Side-chain changes in an antibody Fv against a Malassezia protein

The target was the ribosomal protein/NADH dehydrogenase domain-containing protein from Malassezia: MPPSRRAASLQSVIAALETGAGARKLPKAIASLQLRVPRKFENKRDWYVVSTYARSFLRQELPRLVYHNPDLQVNVEHPDNAPPSMIVHFTNMPERTIIFGDKSSADITRELLAMAQHT

The starting Fv had a heavy chain (HC) and a light chain (LC), each numbered sequentially: VH: EVQLLESGGGLVQPGGSLRLSCAASGFGIRLYYLSWVRQAPGKGLEWVSSILVLLDFEYYADSVKGRFTISRDNSKNTLYLQMNSLRAEDTAVYYCARSLLPPDDGHNPMDVWGQGTTVTVSS VL: QAVLTQPASLSASPGASASLTCTLRSGISVGSNTIYWYQQKPGSPPQYLLRYYSDFDKQQGSGVPSRFSGSKDASANAGILLISGLQSEDEADYYCMIALGDAYVFGGGTKLTVL

All structures and binding effects described here were computed, and none was measured.

1. Asparagine in place of HC Leu54, with valine in place of LC Phe56, gave a far poorer predicted binder than the starting design, which remained the parent. HC Leu54 had rested against target Leu62, Pro63 and Val66, and LC Phe56 against target Pro2. The variant could not be placed reliably. A polar amide probably suited the nonpolar helical patch badly, although neither change was isolated.

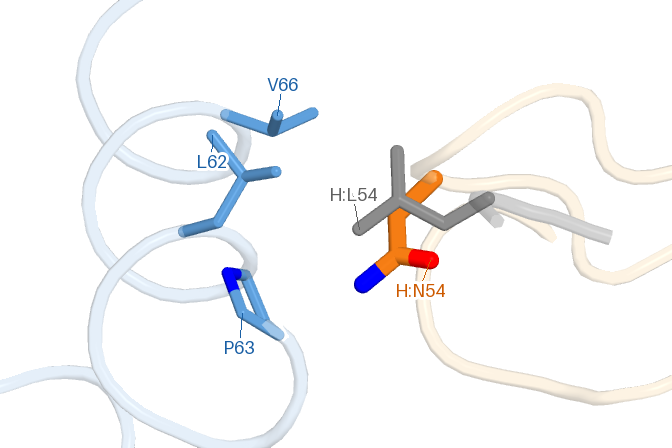
Asparagine (orange) in place of HC Leu54 (gray), with target Leu62, Pro63 and Val66 (blue). Dashes in these pictures mark polar contacts in a single prediction; the description keeps to bonds found in a majority of the models.

2. Proline in place of HC Asp104 left predicted affinity about the same and was not kept. The aspartate had grazed target Arg6, whereas the proline lay against target Gln60 in a shifted pose. The negative charge therefore seemed dispensable here.

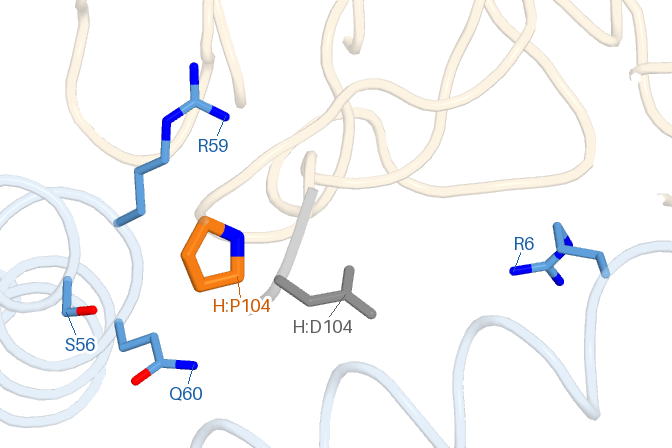
Proline in place of HC Asp104, near target Arg6, Arg59 and Gln60.

3. Asparagine in place of HC Arg30, tyrosine in place of HC Phe57, proline in place of HC Leu100 and glutamate in place of HC Asp105 were together expected to reduce affinity greatly. In the parent, these positions had engaged, respectively, target Val66, Pro70 and Leu72; Val37, Trp47 and His78; Leu10 and Val13; and Arg59. No dependable pose emerged, and the loss could not be apportioned among such scattered sites.

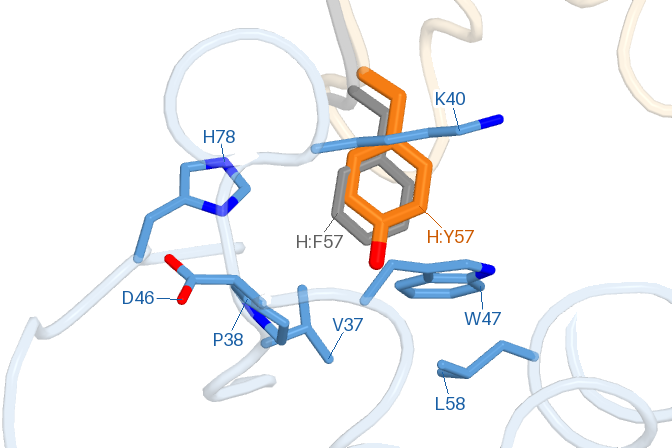
Tyrosine in place of HC Phe57, near target Val37, Trp47 and His78.

4. With aspartate in place of HC Tyr59 and phenylalanine in place of LC Arg51, the Fv was a poorer predicted binder. The tyrosine had made no stable target contact, while the framework arginine had leaned on target Ala7. The new pose was uncertain, leaving the cause unclear.

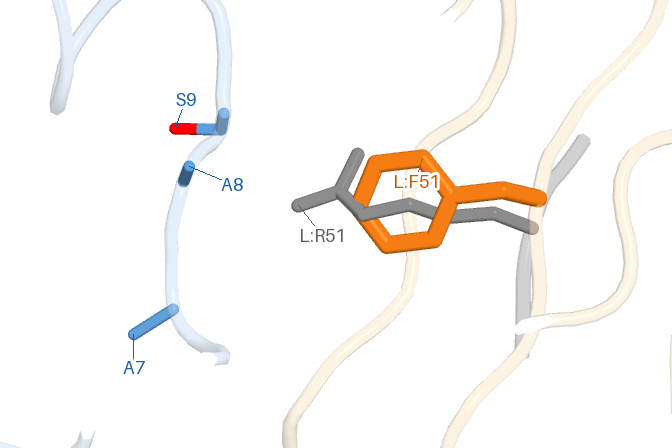
Phenylalanine in place of LC Arg51, near target Ala7, Ala8 and Ser9.

5. Isoleucine in place of HC Asn108 was expected to enhance affinity, and this variant became the parent. The CDR-H3 asparagine had only brushed target Ala8, and the isoleucine found no lasting partner. The pose moved, and LC Arg51 left target Ala7. Direct contacts did not explain the gain.

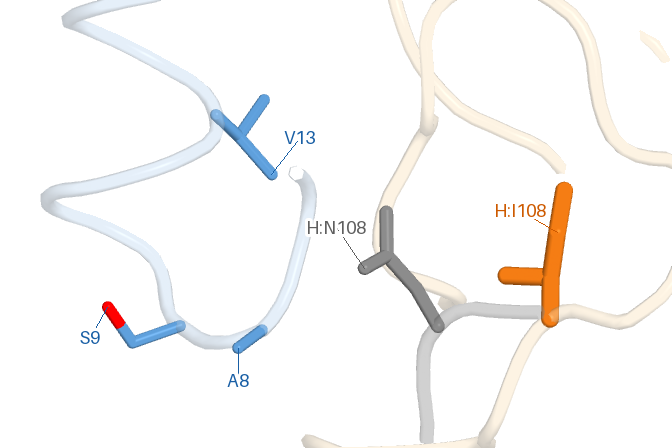
Isoleucine in place of HC Asn108, near target Ala8, Ser9 and Val13.

6. Asparagine in place of HC Ile108, with serine in place of LC Phe56, made a poorer predicted binder. Neither position held the target steadily before or after. In the altered pose HC Asp105 gained a salt bridge to target Arg59, which evidently did not compensate.

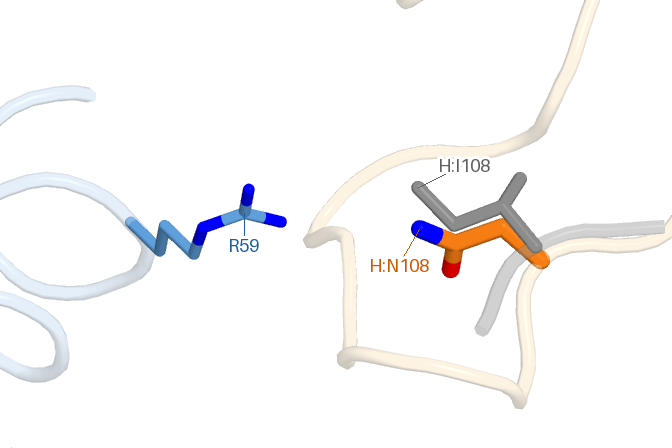
Asparagine in place of HC Ile108, with target Arg59 and the parent superimposed on the new pose.

7. Aspartate in place of HC Leu31 and phenylalanine in place of HC Leu55 were expected to reduce affinity sharply. The former leucine had covered target Pro63, Val66 and Tyr67, and the latter had met target Leu58. No trustworthy pose remained. Burying a charge on a nonpolar surface, crowding in a larger ring, or both could have been responsible.

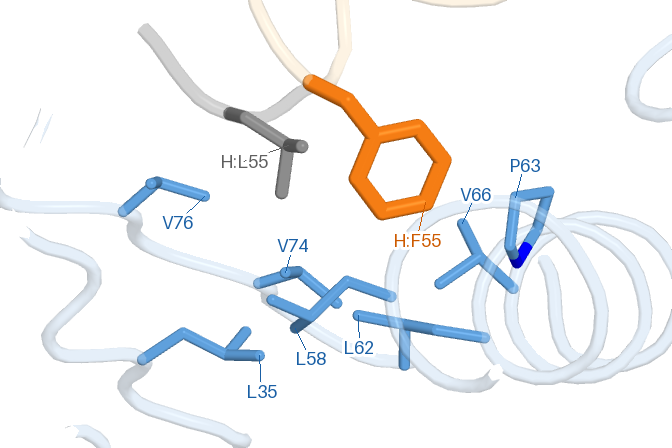
Phenylalanine in place of HC Leu55, near target Leu35, Leu58 and Leu62.

8. Serine in place of LC Phe56, this time alone, yielded a poorer predicted binder. Neither side chain made a persistent target contact, so the interface offered no explanation. This change might nevertheless have contributed to the loss in round 6.

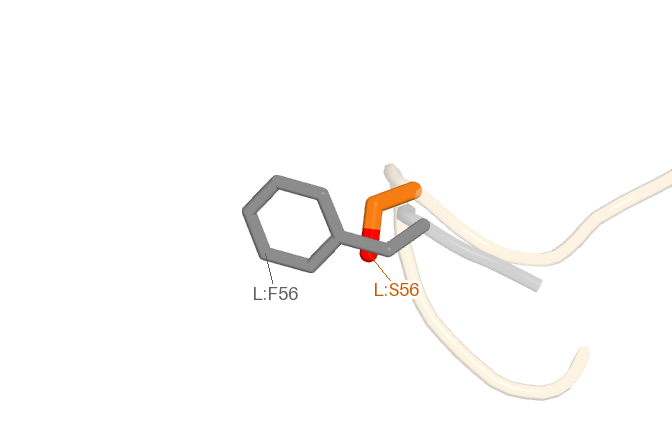
Serine in place of LC Phe56, with the parent superimposed on the new pose and no target residue close enough to draw.

9. Asparagine in place of HC Arg30 was by itself expected to reduce affinity greatly. The CDR-H1 arginine had lain along target Val66 and hydrogen-bonded to the backbone of target Pro70 and Leu72, in the loop beyond the helix. The variant had no reliable pose. Arginine's long stem and hydrogen-donating tip probably served both sites at once, across a distance that asparagine could not span.

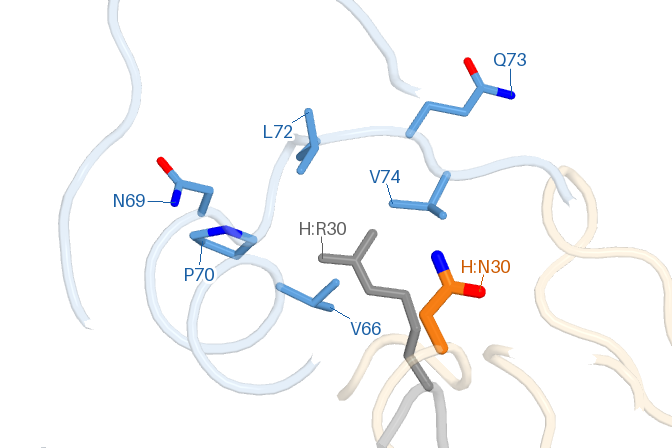
Asparagine in place of HC Arg30, near target Val66, Pro70 and Leu72.

10. This round combined proline in place of HC Arg30, phenylalanine in place of HC Leu52, isoleucine in place of HC Tyr59 and alanine in place of HC Pro103, giving a much poorer predicted binder. HC Pro103 had sat against target Ala16 and Gln60, HC Leu52 had skimmed target Arg59, and HC Tyr59 had lacked a steady partner. The variant's placement was unresolved. Proline could not donate the arginine's hydrogen bonds, a plausible but not isolated cause.

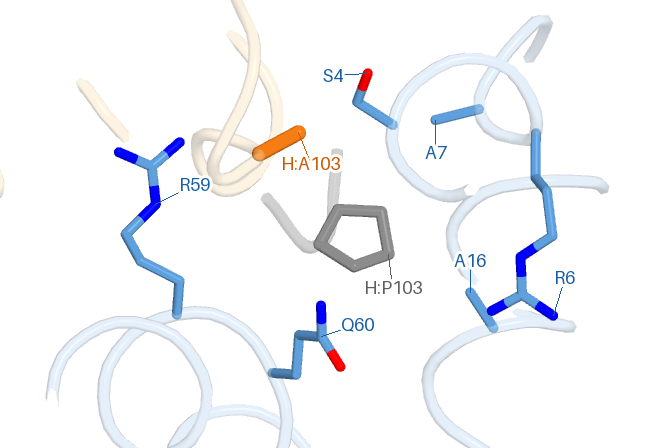
Alanine in place of HC Pro103, overlaid on the parent's pose, near target Ala16, Arg59 and Gln60.

11. Asparagine in place of HC Arg30, glutamine in place of HC Asp56, isoleucine in place of HC Asp104 and glutamate in place of HC Asp105 were expected to reduce affinity. In a shifted pose, HC Asn30 scarcely reached target Val66 and lacked the bonds to the loop, consistent with round 9. HC Gln56 exchanged packing against target Val76 and His78 for a hydrogen bond from its own backbone to His78. HC Ile104 lost the aspartate's faint contacts, and HC Glu105 brushed target Arg55 instead of Arg59.

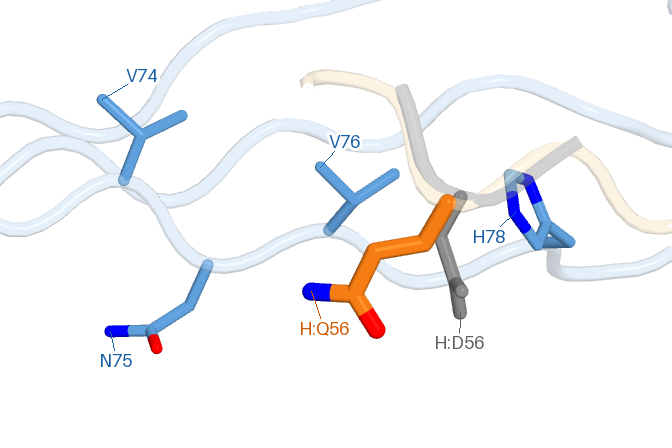
Glutamine in place of HC Asp56, near target Val74, Val76 and His78.

12. Alanine in place of HC Leu54 produced a far poorer predicted binder. The CDR-H2 leucine had nestled among target Leu62, Pro63, Val66 and Val74, and without it the pose was uncertain. Because alanine is also nonpolar, the site appeared to need hydrophobic bulk, which the asparagine of round 1 had likewise lacked.

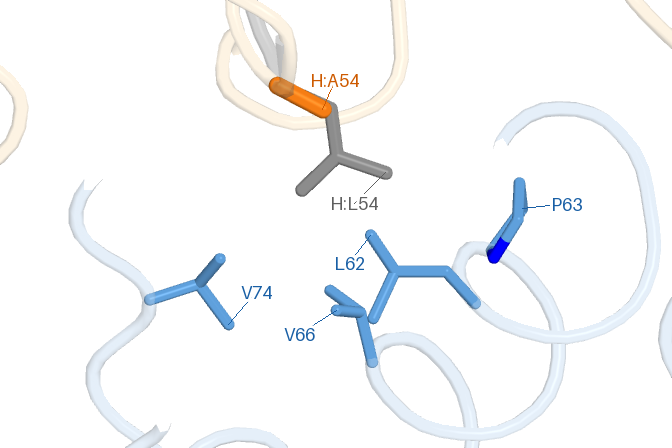
Alanine in place of HC Leu54, overlaid on the parent's pose, near target Leu62, Pro63, Val66 and Val74.

13. Threonine in place of HC Tyr33, leucine in place of HC Pro103, asparagine in place of HC Ile108 and serine in place of LC Phe56 gave a better predicted binder, which became the parent. HC Leu103 retained the contact with target Ala16, reached target Leu17 and Pro63, and hydrogen-bonded through its backbone to target Gln60. HC Asn108 settled against target Ala8, while the other changed positions still lacked steady contacts. Leucine offers longer nonpolar reach and the backbone NH that proline lacks, which may have helped, although it was never tested alone.

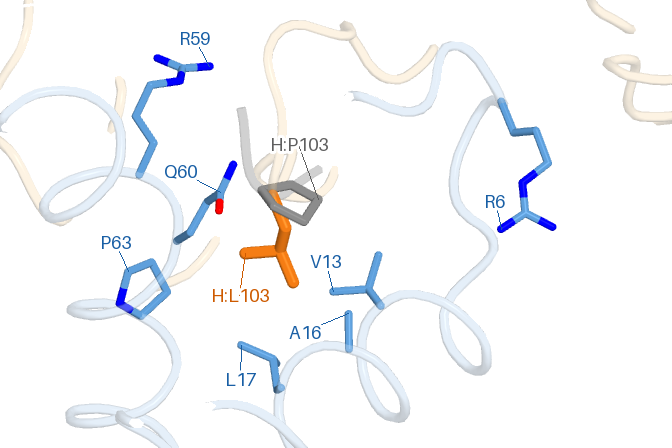
Leucine in place of HC Pro103, near target Ala16, Leu17, Gln60 and Pro63.

14. Lysine in place of HC Arg30, phenylalanine in place of HC Leu31, tyrosine in place of HC Leu100 and valine in place of LC Tyr53 were expected to reduce affinity. HC Phe31 kept the leucine's partners, and HC Tyr100 added target Ala8, Ser9 and a hydrogen bond to the backbone of target Leu10. Elsewhere, contacts formed with target Lys44, Arg45 and Arg55. However, HC Lys30 lacked the arginine's hydrogen bonds, LC Val53 lost target Arg5, and CDR-H2 lost packing against target Leu62 and Val76. These losses apparently outweighed the gains, and positive charge alone seemed insufficient at HC position 30.

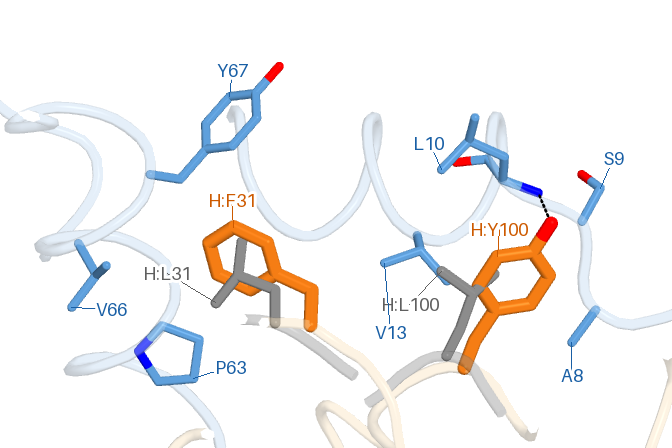
Tyrosine in place of HC Leu100 and phenylalanine in place of HC Leu31, near target Leu10, Val13, Pro63 and Tyr67.

15. Glycine in place of HC Asn108 made no appreciable difference to expected affinity, so the parent was retained. Packing against target Ala8 gave way to a glancing contact with target Ala7, and HC Glu58 lost its salt bridge to target Arg39. Neither lost interaction seemed essential.

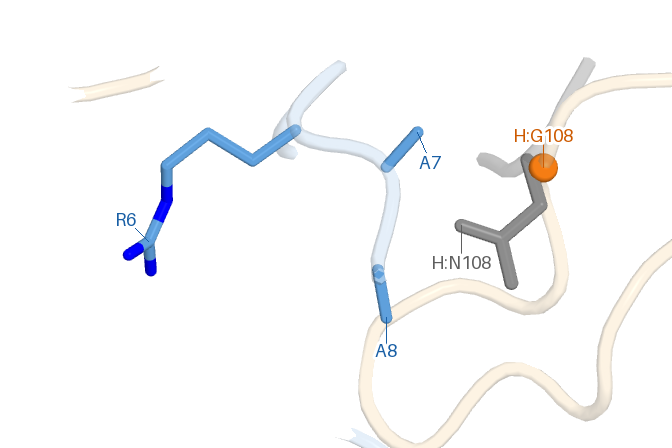
Glycine in place of HC Asn108, near target Arg6, Ala7 and Ala8.

16. Tyrosine in place of HC Thr33 and lysine in place of HC Glu58 were expected to enhance affinity, and both were kept. The tyrosine, like the threonine, had no steady target partner. HC Lys58 gave up the salt bridge to target Arg39 but preserved its backbone hydrogen bond to target Tyr48, while HC Asp105 gained a salt bridge to target Arg59. The benefit may have been indirect and could not be assigned to either change.

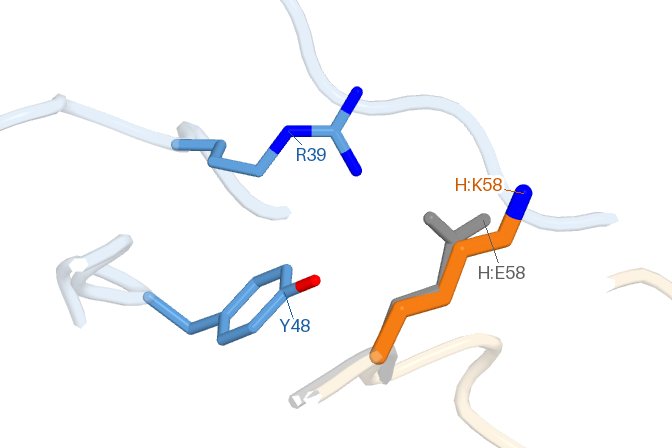
Lysine in place of HC Glu58, near target Arg39 and Tyr48.

The round 16 design was the best overall and a far better predicted binder than the start: VH: EVQLLESGGGLVQPGGSLRLSCAASGFGIRLYYLSWVRQAPGKGLEWVSSILVLLDFKYYADSVKGRFTISRDNSKNTLYLQMNSLRAEDTAVYYCARSLLPLDDGHNPMDVWGQGTTVTVSS VL: QAVLTQPASLSASPGASASLTCTLRSGISVGSNTIYWYQQKPGSPPQYLLRYYSDSDKQQGSGVPSRFSGSKDASANAGILLISGLQSEDEADYYCMIALGDAYVFGGGTKLTVL

Its interface was modelled with confidence. Its net changes were lysine in place of HC Glu58, leucine in place of HC Pro103 and serine in place of LC Phe56, although that serine had been unfavorable alone.

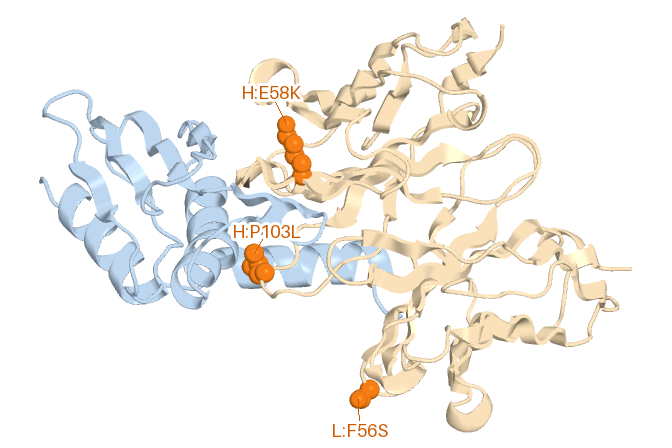
The final complex, with the target pale blue, the binder pale orange and side chains differing from the start as orange spheres.

The predictions favored a heavy-chain interface built around the target's nonpolar helical face at Leu62, Pro63 and Val66. Single changes best supported arginine at HC 30, reaching the backbone of the adjoining loop, and a leucine-sized hydrophobic side chain at HC 54. Contacts and combined changes pointed more tentatively to leucines at HC 31, 55, 100 and 103, phenylalanine at HC 57, and aspartates at HC 105 and LC 102 opposite target arginines. The predictions argued against replacing HC Arg30, even with lysine, against small or polar residues at HC 54 and, less certainly, against charge at HC 31 or added bulk at HC 55.